Residue replacements in a minibinder against a PTS EIIA type-2 domain-containing protein

The target is a PTS EIIA type-2 domain-containing protein from Pseudomonadota.

Target sequence: MMFSAQRVVEFTGSVSRRALLTRLADSLQADGLVKPSFADGVLEREKVYPTGIFMETHSVAIPHTEFEHVNQTGFAIGINLAGVEFQRTDEPEESVVPQIVVMMAIDKTCEKVAIIQSLFALLADRDRVNDIVKMTPEEIAKVFTDAVVTQ

Starting binder sequence: NSADLILIQMVIHASQVLGQPYEVAKEFFGDDDEHGEEIDKLIKEFEKAFKKKDRKEMVKVLERIIEIKSQ

Backbone model:
């Protein structure tokens, strides 16, 4: 399944960006969606191509790495109550505190721009993002599945 | 504006995720009958900037495409 409650993680304490990214990558690896090399691939790529996105009244992040590290397309979702900073994609000298971090594992057989378009449309909707961060992991997985997969 | 910024970020990130900058940009912008040739040239420039990992140039080219489509 592209989304699963087991890959929804709430971060509430003192957490580094490295620890947040590693935890999300581990959830993907535990479900067999990614190779052991995926976590380091995401960490290195985030340094060079940061994924913090400033949107009007909120922000999100979409960490990912190259398809060589991926067995099967799927996502891990981090709810960032800890306030972990990400650098902005468009202005890497600037940072945001994303409300939601969606770690993407996209395999090379995924040719559908529509999946990514639907994911970004959901994340761009401030009211839905504000609702999502209050939900249970099961509710969150269902919201993303309904918006991205069954569409 | 903010909608343009979001669209630009979507195109760049989708291109990075899929590794297919030309195909992604064509999906987002490539059906403009009025400006098709000019937009296709700019999509090729976007692909060139992507291969060089030149984020500022990618943004600049995508901004130009959006500007043309609003004419």
């Amino acid at each position: 399944m592209m989304f699963s409650a087991q890959r929804v993680v709430e971060f509430t304490g003192s957490v580094s960006r490295r620890a947040l990214l590693t935890r999300l990558a581990d959830s993907l690896q535990a479900d067999g969606l990614v190779k052991p090399s995926f976590a380091d691939g995401v960490l290195e790529r985030e340094k060079v191509y940061p994924t913090g996105i400033f949107m009007e009244t909120h922000s999100v992040a979409i960490p990912h790495t190259e398809f060589e590290h991926v067995n099967q397309t799927g996502f891990a979702i981090g709810i960032n109550l800890a306030g972990v900073e990400f650098q902005r994609t468009d202005e890497p000298e600037e940072s945001v505190v994303p409300q939601i971090v969606v770690m993407m594992a996209i395999d090379k057989t995924c040719e559908k721009v529509a999946i990514i378009q639907s994911l970004f449309a959901l994340l761009a909707d401030r009211d839905r993002v504000n609702d999502i961060v209050k939900m249970t992991p099961e509710e969150i997985a269902k919201v993303f599945t309904d918006a991205v997969v069954t569409q | 504006n903010s909608a343009d910024l979001i669209l630009i970020q979507m195109v760049i990130h989708a291109s990075q995720v899929l590794g297919q900058p030309y195909e992604v940009a064509k999906e987002f912008f490539g059906d403009d009958d009025e400006h098709g040739e000019e937009i296709d040239k700019l999509i090729k420039e976007f692909e060139k900037a992507f291969k060089k990992k030149d984020r500022k140039e990618m943004v600049k080219v995508l901004e130009r495409i959006i500007e043309i489509k609003s004419q």

Every structure and binding outcome here is a computed prediction, and nothing has been measured.

1. Q: In the starting design, the first incumbent, helix 1 residues Ser2, Gln16 and Leu18 touch target Glu56, Arg45 and Val113 respectively, while Glu57 in helix 4 has no steady partner. How does the mutant S2A, Q16R, L18T, E57K look for binding?

A: Poor; predicted binding deteriorates, and the incumbent stays. The mutant cannot be placed reliably on the target. Smaller, more polar threonine may cover target Val113 less well than leucine, but four simultaneous replacements leave the cause open.

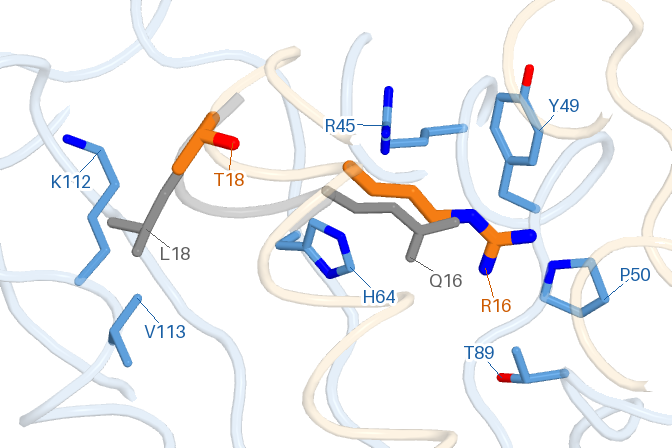
Q16R and L18T, with old side chains in gray, new ones in orange, and target residues including Arg45, Tyr49 and Val113 in blue. Throughout, dashed lines are the polar contacts of just the one model drawn; the description keeps to bonds found in a majority of the models.

2. Q: Binder Met10, in helix 1, rests against target Phe120. For the M10E mutant, what is the direction of any change in binding?

A: Upward: predicted binding improves, and this mutant becomes the incumbent. Glu10 still meets target Phe120, while binder Gln9 gains contact with target Asp90 and binder Leu18 with target Glu111. Glutamate's methylene groups may preserve the packing on the ring while its charged tip stays in water, letting the helix settle differently.

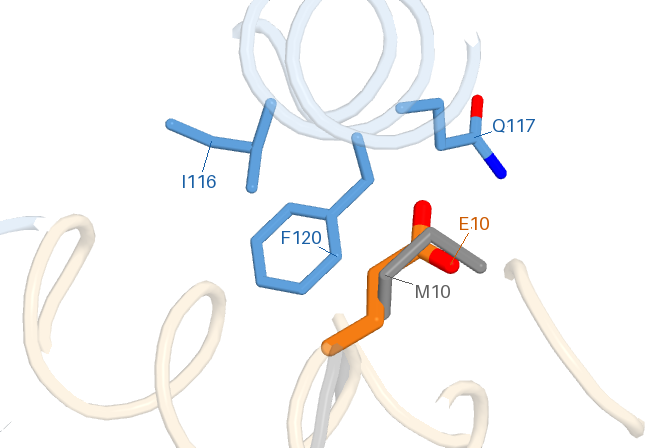
M10E beside target Ile116, Gln117 and Phe120.

3. Q: Binder Ser2, at the start of helix 1, now touches target Glu56 and hydrogen-bonds to it. Which is expected to bind more tightly, the S2A mutant or the incumbent?

A: Neither; they look equivalent, so the incumbent is kept. Ala2 loses the hydrogen bond but still lies against target Glu56. A bond at the end of a helix, where water can probably substitute, seems to be worth little.

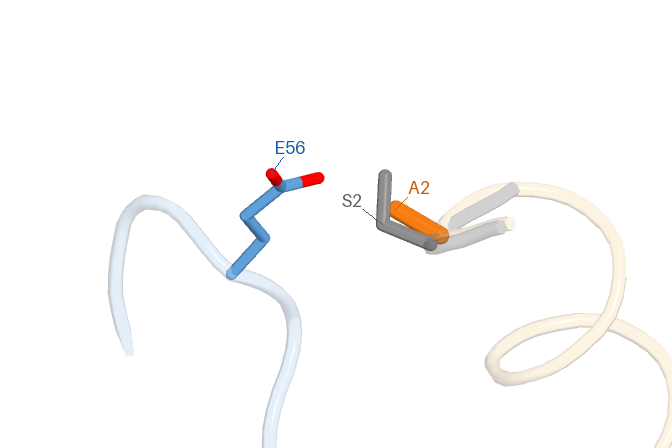
S2A beside target Glu56.

4. Q: Binder Glu10 contacts target Phe120, and binder Phe28 in helix 2 lies against target Val113 and Gln117. Does E10A with F28L improve binding?

A: No, it makes predicted binding far worse, and the pair is dropped. No dependable bound arrangement emerges. Both replacements shrink a contacting side chain, and alanine is probably too short to reach target Phe120, though this mutant does not separate the two effects.

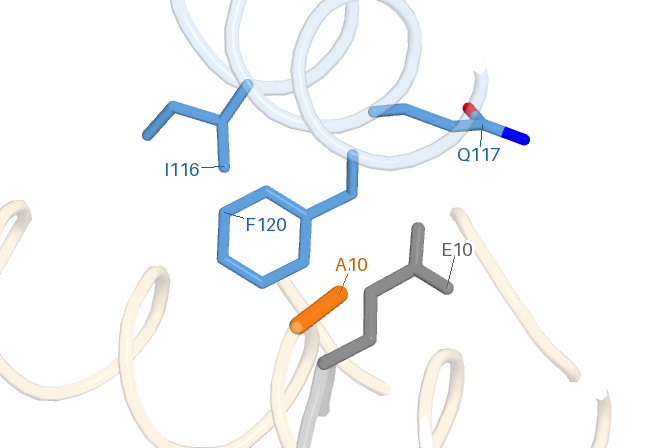
E10A with target Ile116, Gln117 and Phe120.

5. Q: Binder Leu18, near the end of helix 1, touches target Glu111 and Val113. Should L18K be considered a gain-of-binding mutant?

A: No, it is predicted to lose binding by a wide margin, and the incumbent stands. The binder's placement becomes uncertain. Although lysine might seem a good partner for target Glu111, the result suggests that this site prefers a branched, nonpolar side chain, perhaps because a charge beside target Val113 must shed water at a cost.

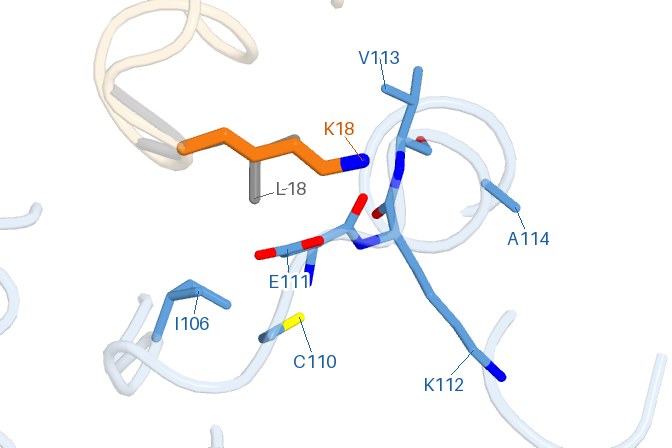
L18K laid onto the incumbent's pose, among target residues including Ile106, Glu111, Lys112 and Val113.

6. Q: Binder Ser2 hydrogen-bonds to target Glu56, and binder Gln9 in helix 1 touches target Ile53, Thr89 and Asp90. Binder Glu27 in helix 2 meets target Val113, and binder Arg55 in helix 4 hydrogen-bonds to the backbone of target Thr89. How does S2Q, Q9Y, E27A, R55H look for binding?

A: Poor; computed binding weakens, and none of these is kept. Tyr9 retains its neighbors, reaches target Phe120 and hydrogen-bonds to target Asp90 and the Phe54 backbone. Gln2 touches target Phe54 and Glu56, and His55 preserves the backbone bond. However, Ala27 leaves target Val113, and binder Leu18 leaves target Glu111. Those losses may outweigh the additions, but the contacts give no clear explanation.

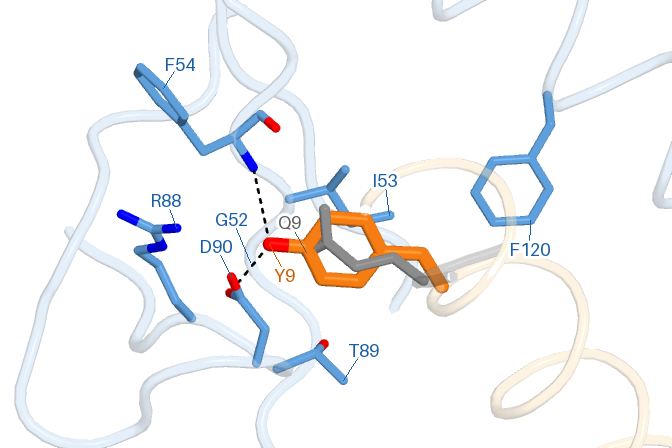
Q9Y among target residues including Ile53, Phe54, Asp90 and Phe120.

7. Q: In the binder's loops, Gln20 grazes target Glu111 and Lys53 leans on target Tyr49. Binder Glu27 and Arg55 meet target Val113 and Thr89 respectively. For Q20L, E27Q, K53S, R55K, which way does binding move, if at all?

A: Downward: predicted binding deteriorates sharply, so the incumbent remains. There is no trustworthy complex to inspect. Shorter side chains at binder positions 53 and 55 might loosen the hold on the target loops bearing Tyr49 and Thr89, but no single replacement can be blamed.

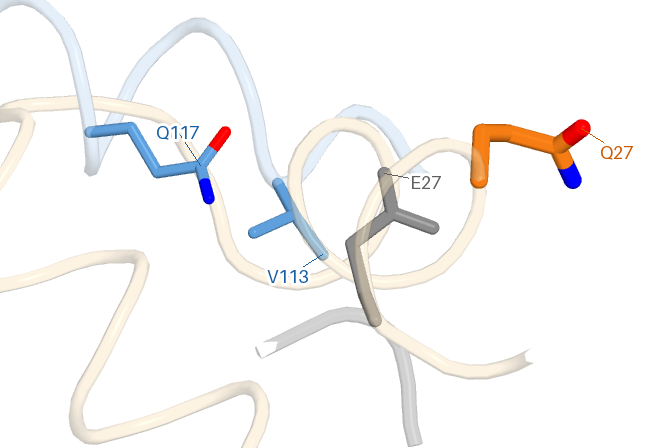
E27Q laid onto the incumbent's pose, beside target Val113 and Gln117.

8. Q: Binder Leu18 and Glu27 both touch target Val113, and Leu18 also reaches target Glu111. Which is expected to bind more tightly, the L18K, E27R mutant or the incumbent?

A: The incumbent, by far, and it is retained. The mutant finds no well-defined position on the target. L18K alone produces a large predicted loss in mutant 5, so it probably suffices here. Reversing the charge at binder position 27 brings no evident rescue.

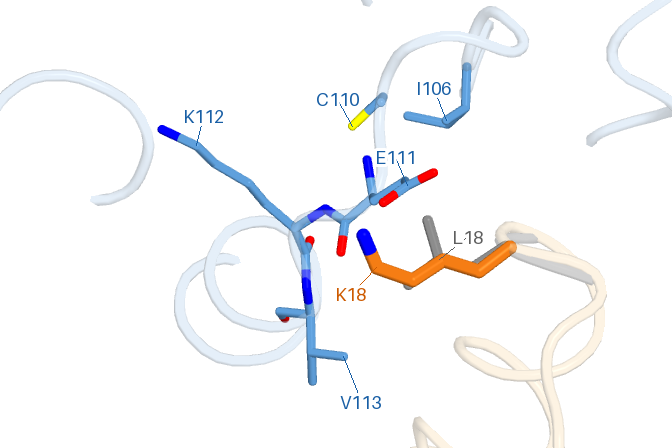
L18K laid onto the incumbent's pose, near target Ile106, Glu111, Lys112 and Val113.

9. Q: Binder Gln16 in helix 1 only brushes target Arg45, Tyr49 and His64. Does Q16N improve binding?

A: No, it is predicted to be roughly neutral, and Gln16 stays. Asn16 settles against target Arg45, while binder Leu18 loses touch with target Glu111. Shortening a lightly engaged side chain while keeping its amide probably changes too little to matter.

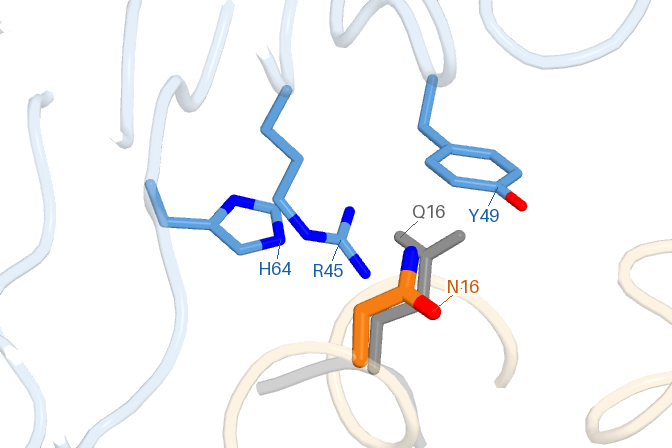
Q16N beside target Arg45, Tyr49 and His64.

10. Q: Binder Leu5 in helix 1 touches target Asp90, and binder Gln20 skims target Glu111. Binder Phe28 covers target Val113 and Gln117, and binder Arg55 bonds to the target's Thr89 backbone. Should L5P, Q20N, F28L, R55S count as a gain-of-binding mutant?

A: No, modelled binding is about unchanged, and the incumbent holds. Leu28 keeps both partners, and Ser55 keeps the backbone bond and touches target Pro92. Pro5 only grazes target Glu56, and Asn20 has no steady partner. Binder Gln9 gains a hydrogen bond to target Asp90 and binder Glu10 reaches target Gln117, perhaps offsetting the departure of binder Ser2 and Ile6 from target Glu56 and Met55. Tolerance of F28L here points to E10A as the likelier problem in mutant 4.

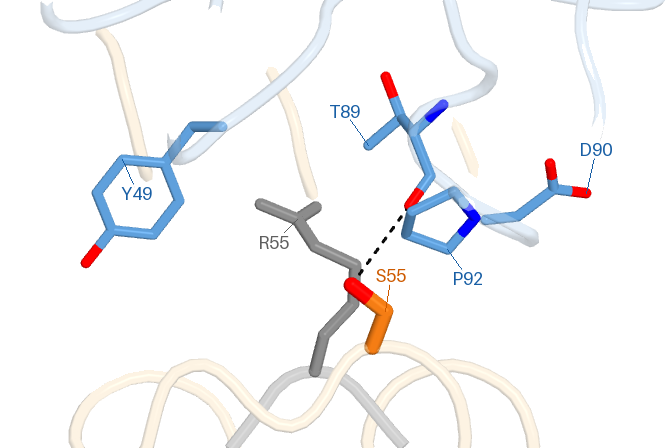
R55S with target Tyr49, Thr89, Asp90 and Pro92.

11. Q: Along binder helix 1, Ile6, Glu10 and Ala14 touch target Met55, Phe120 and Ile116 respectively. Binder His13 sits among target Thr51, Ile53, Ile62, Thr89 and Phe120, hydrogen-bonding to Thr89. How does I6Y, E10D, H13F, A14V look for binding?

A: Very poor; predicted binding falls steeply, and the set is discarded. No credible docking remains. Three larger side chains on one helix face may crowd the target, and aspartate has less reach than glutamate, but their separate effects are unknown.

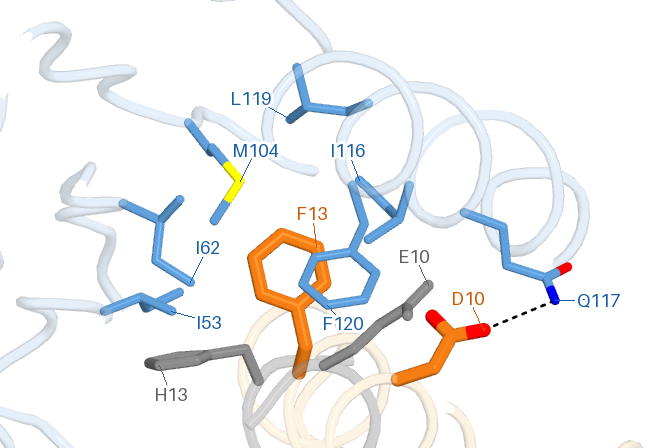
H13F and E10D among target residues including Ile53, Ile62, Ile116 and Phe120.

12. Q: Binder Leu5 contacts target Asp90, and binder Leu18 contacts target Val113 and Glu111, which binder Gln20 also brushes. Binder Arg55 bonds to the backbone of target Thr89. For L5A, L18P, Q20M, R55A, what is the direction of any change in binding?

A: Downward: computed binding is far worse, and the incumbent carries on. The bound geometry is too uncertain to read. L18P is a plausible cause, since proline removes the leucine side chain and lacks the backbone hydrogen that a helix uses for bonding. Trimming two other contacts to alanine may contribute.

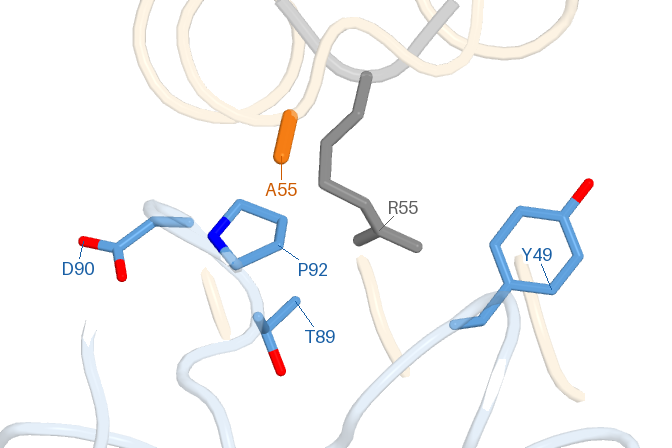
R55A beside target Tyr49, Thr89, Asp90 and Pro92.

13. Q: Binder His13 hydrogen-bonds to target Thr89 in a pocket also lined by target Thr51, Ile53, Ile62 and Phe120. Binder Ile68 in helix 4 makes no lasting target contact. Which is expected to bind more tightly, the H13L, I68V mutant or the incumbent?

A: The mutant, by a large margin, and it becomes the incumbent. Leu13 nestles against target Thr51, Ile62 and Phe120 without the hydrogen bond, while Val68 still has no steady partner. Binder Leu5 shifts from target Asp90 to Phe54 and Glu56, binder Ile6 reaches target Phe120, and binder Leu18 loses target Glu111 and Val113. Neither replacement is tested alone, but location favors H13L as the cause: a largely nonpolar pocket probably buries leucine more cheaply than polar histidine.

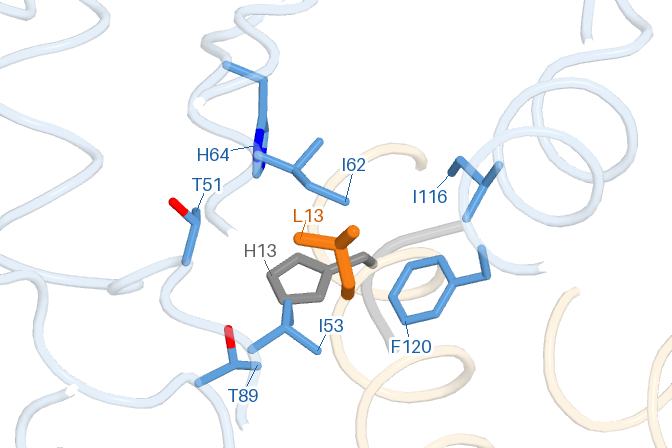
H13L among target residues including Thr51, Ile62, Thr89 and Phe120.

14. Q: Early in helix 1, binder Ser2 touches target Glu56, and binder Leu5 touches target Phe54 and Glu56. Does S2A with L5T improve binding?

A: No, the prediction is roughly neutral, so the incumbent is unchanged. Ala2 keeps its contact, whereas Thr5 only brushes the leucine's former partners. Target Thr89 gains contact with binder Gln9 and a hydrogen bond from binder Gln16, but loses binder Ile12. This end of the helix appears tolerant of smaller side chains.

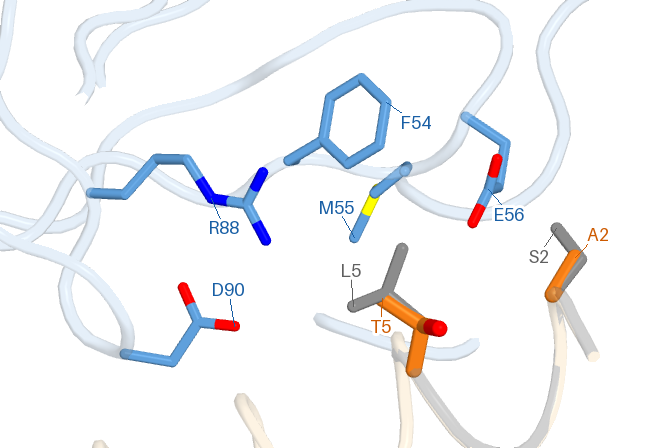
L5T and S2A near target Phe54, Met55 and Glu56.

15. Q: Binder Ser2 and Leu5 still meet target Glu56, with Leu5 also on target Phe54. Binder Phe28 lies against target Val113 and Gln117, and binder loop residue Lys53 against target Tyr49. Should S2A, L5T, F28Y, K53N be considered a gain-of-binding mutant?

A: Yes, it gains predicted binding, and all four replacements enter the incumbent. Ala2 and Tyr28 keep the old partners, and Thr5 skims target Phe54, Arg88 and Asp90. Asn53 retains target Tyr49 and hydrogen-bonds to the target's Val48 backbone, a bond that binder Arg55 gives up along with its contact to target Asp90. Binder Gln16 bonds to the target's Tyr49 backbone, binder Leu18 meets target Val113 and Ile116, and binder Glu10 leaves target Gln117. Since S2A with L5T is neutral, the gain probably comes from F28Y, K53N or both, perhaps through better seating against the target.

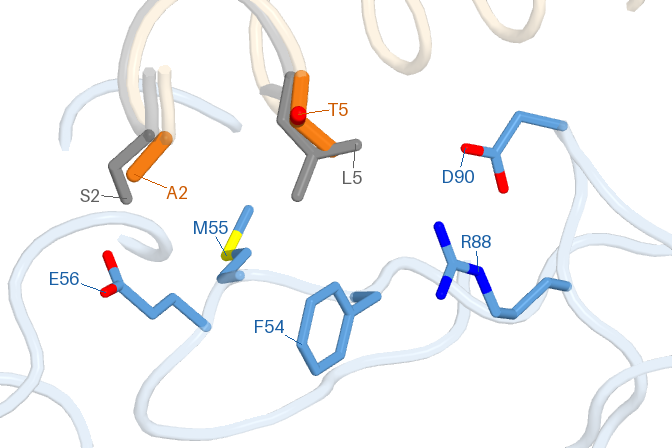
L5T and S2A with target Phe54, Glu56, Arg88 and Asp90.

16. Q: Binder Gln16 hydrogen-bonds through its backbone to target Arg45 and also bonds to the target's Tyr49 backbone. Binder Glu27 and Tyr28 share target Val113, with Tyr28 also on target Gln117. Binder Arg55 touches target Tyr49 and Pro92 and bonds to the Thr89 backbone. How does Q16F, E27R, Y28Q, R55M look for binding?

A: Very poor; modelled binding deteriorates greatly, and the incumbent is kept. The mutant has no reliable placement. Phenylalanine and methionine cannot reproduce the polar side-chain bonds, and glutamine offers target Val113 less nonpolar surface than tyrosine. Any of these, or the charge reversal, could be responsible.

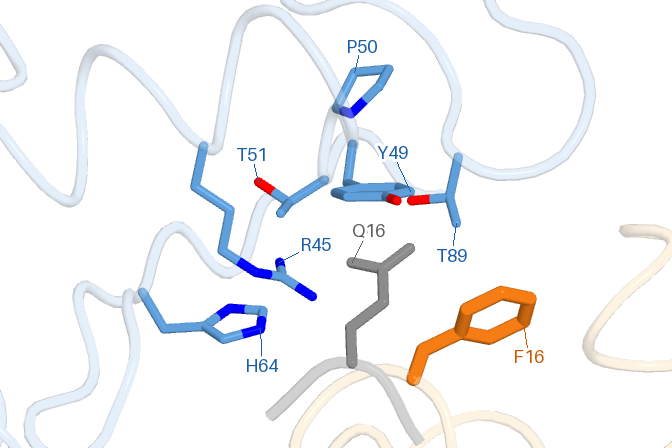
Q16F among target residues including Arg45, Tyr49, His64 and Thr89.

17. Q: Binder Gln16 engages target Arg45 and Tyr49, while binder Glu57 in helix 4 has no steady target contact. For Q16R with E57R, which way does binding move, if at all?

A: No directional change is predicted, and the incumbent stays. Arg16 keeps the bond to target Arg45 and still touches target Tyr49, but trades the Tyr49 hydrogen bond for bonding to target Thr89. Arg57 remains unengaged. Binder Gln9 reaches target Thr89 and binder Arg55 regains the target's Val48 backbone, while binder Ile12 loses target Thr89 and Asp90 and binder Leu18 loses target Ile116. These exchanges plausibly cancel. With Q16R and S2A both tolerated, albeit in later designs, L18T becomes the leading suspect in mutant 1.

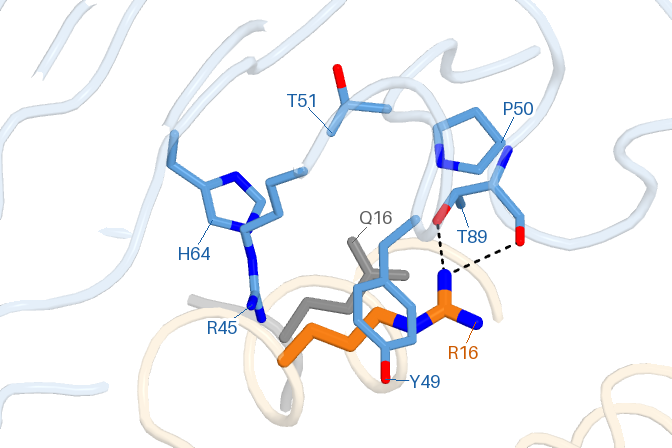
Q16R among target residues including Arg45, Tyr49, His64 and Thr89.

The best design overall is mutant 15, which carries S2A, L5T, M10E, H13L, F28Y, K53N and I68V and is predicted to bind far better than the start.

Final binder sequence: NAADTILIQEVILASQVLGQPYEVAKEYFGDDDEHGEEIDKLIKEFEKAFKKNDRKEMVKVLERIIEVKSQ

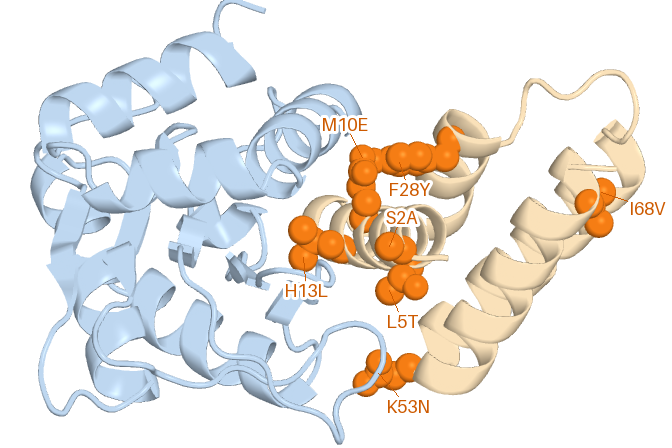
The whole final complex, with the target in pale blue, the binder in pale orange and side chains that differ from the start as orange spheres.

The predictions favor an interface carried by binder helix 1, with leucine at position 13 against target Thr51, Ile62 and Phe120, and leucine at 18 beside target Val113 and Ile116. Between them, binder Ala14 and Val17 add nonpolar contact with target Ile116. At binder position 10, next to target Phe120, glutamate is preferred to methionine, and shorter residues appear only in combinations that fare far worse.

Around this core, the predictions favor a ring or leucine at binder position 28 against target Val113 and Gln117, and hydrogen-bonding side chains at 16, 53 and 55 near target Val48, Tyr49 and Thr89. Binder Tyr28 with Asn53 is the favored pairing, while positions 2 and 5 are permissive. Binder Glu27 seems worth keeping, though it is never replaced alone. The clearest thing to avoid is lysine at binder position 18. Evidence from combined replacements also argues against threonine or proline there, enlarging several helix 1 residues at once, and stripping the polar groups from positions 16 and 55.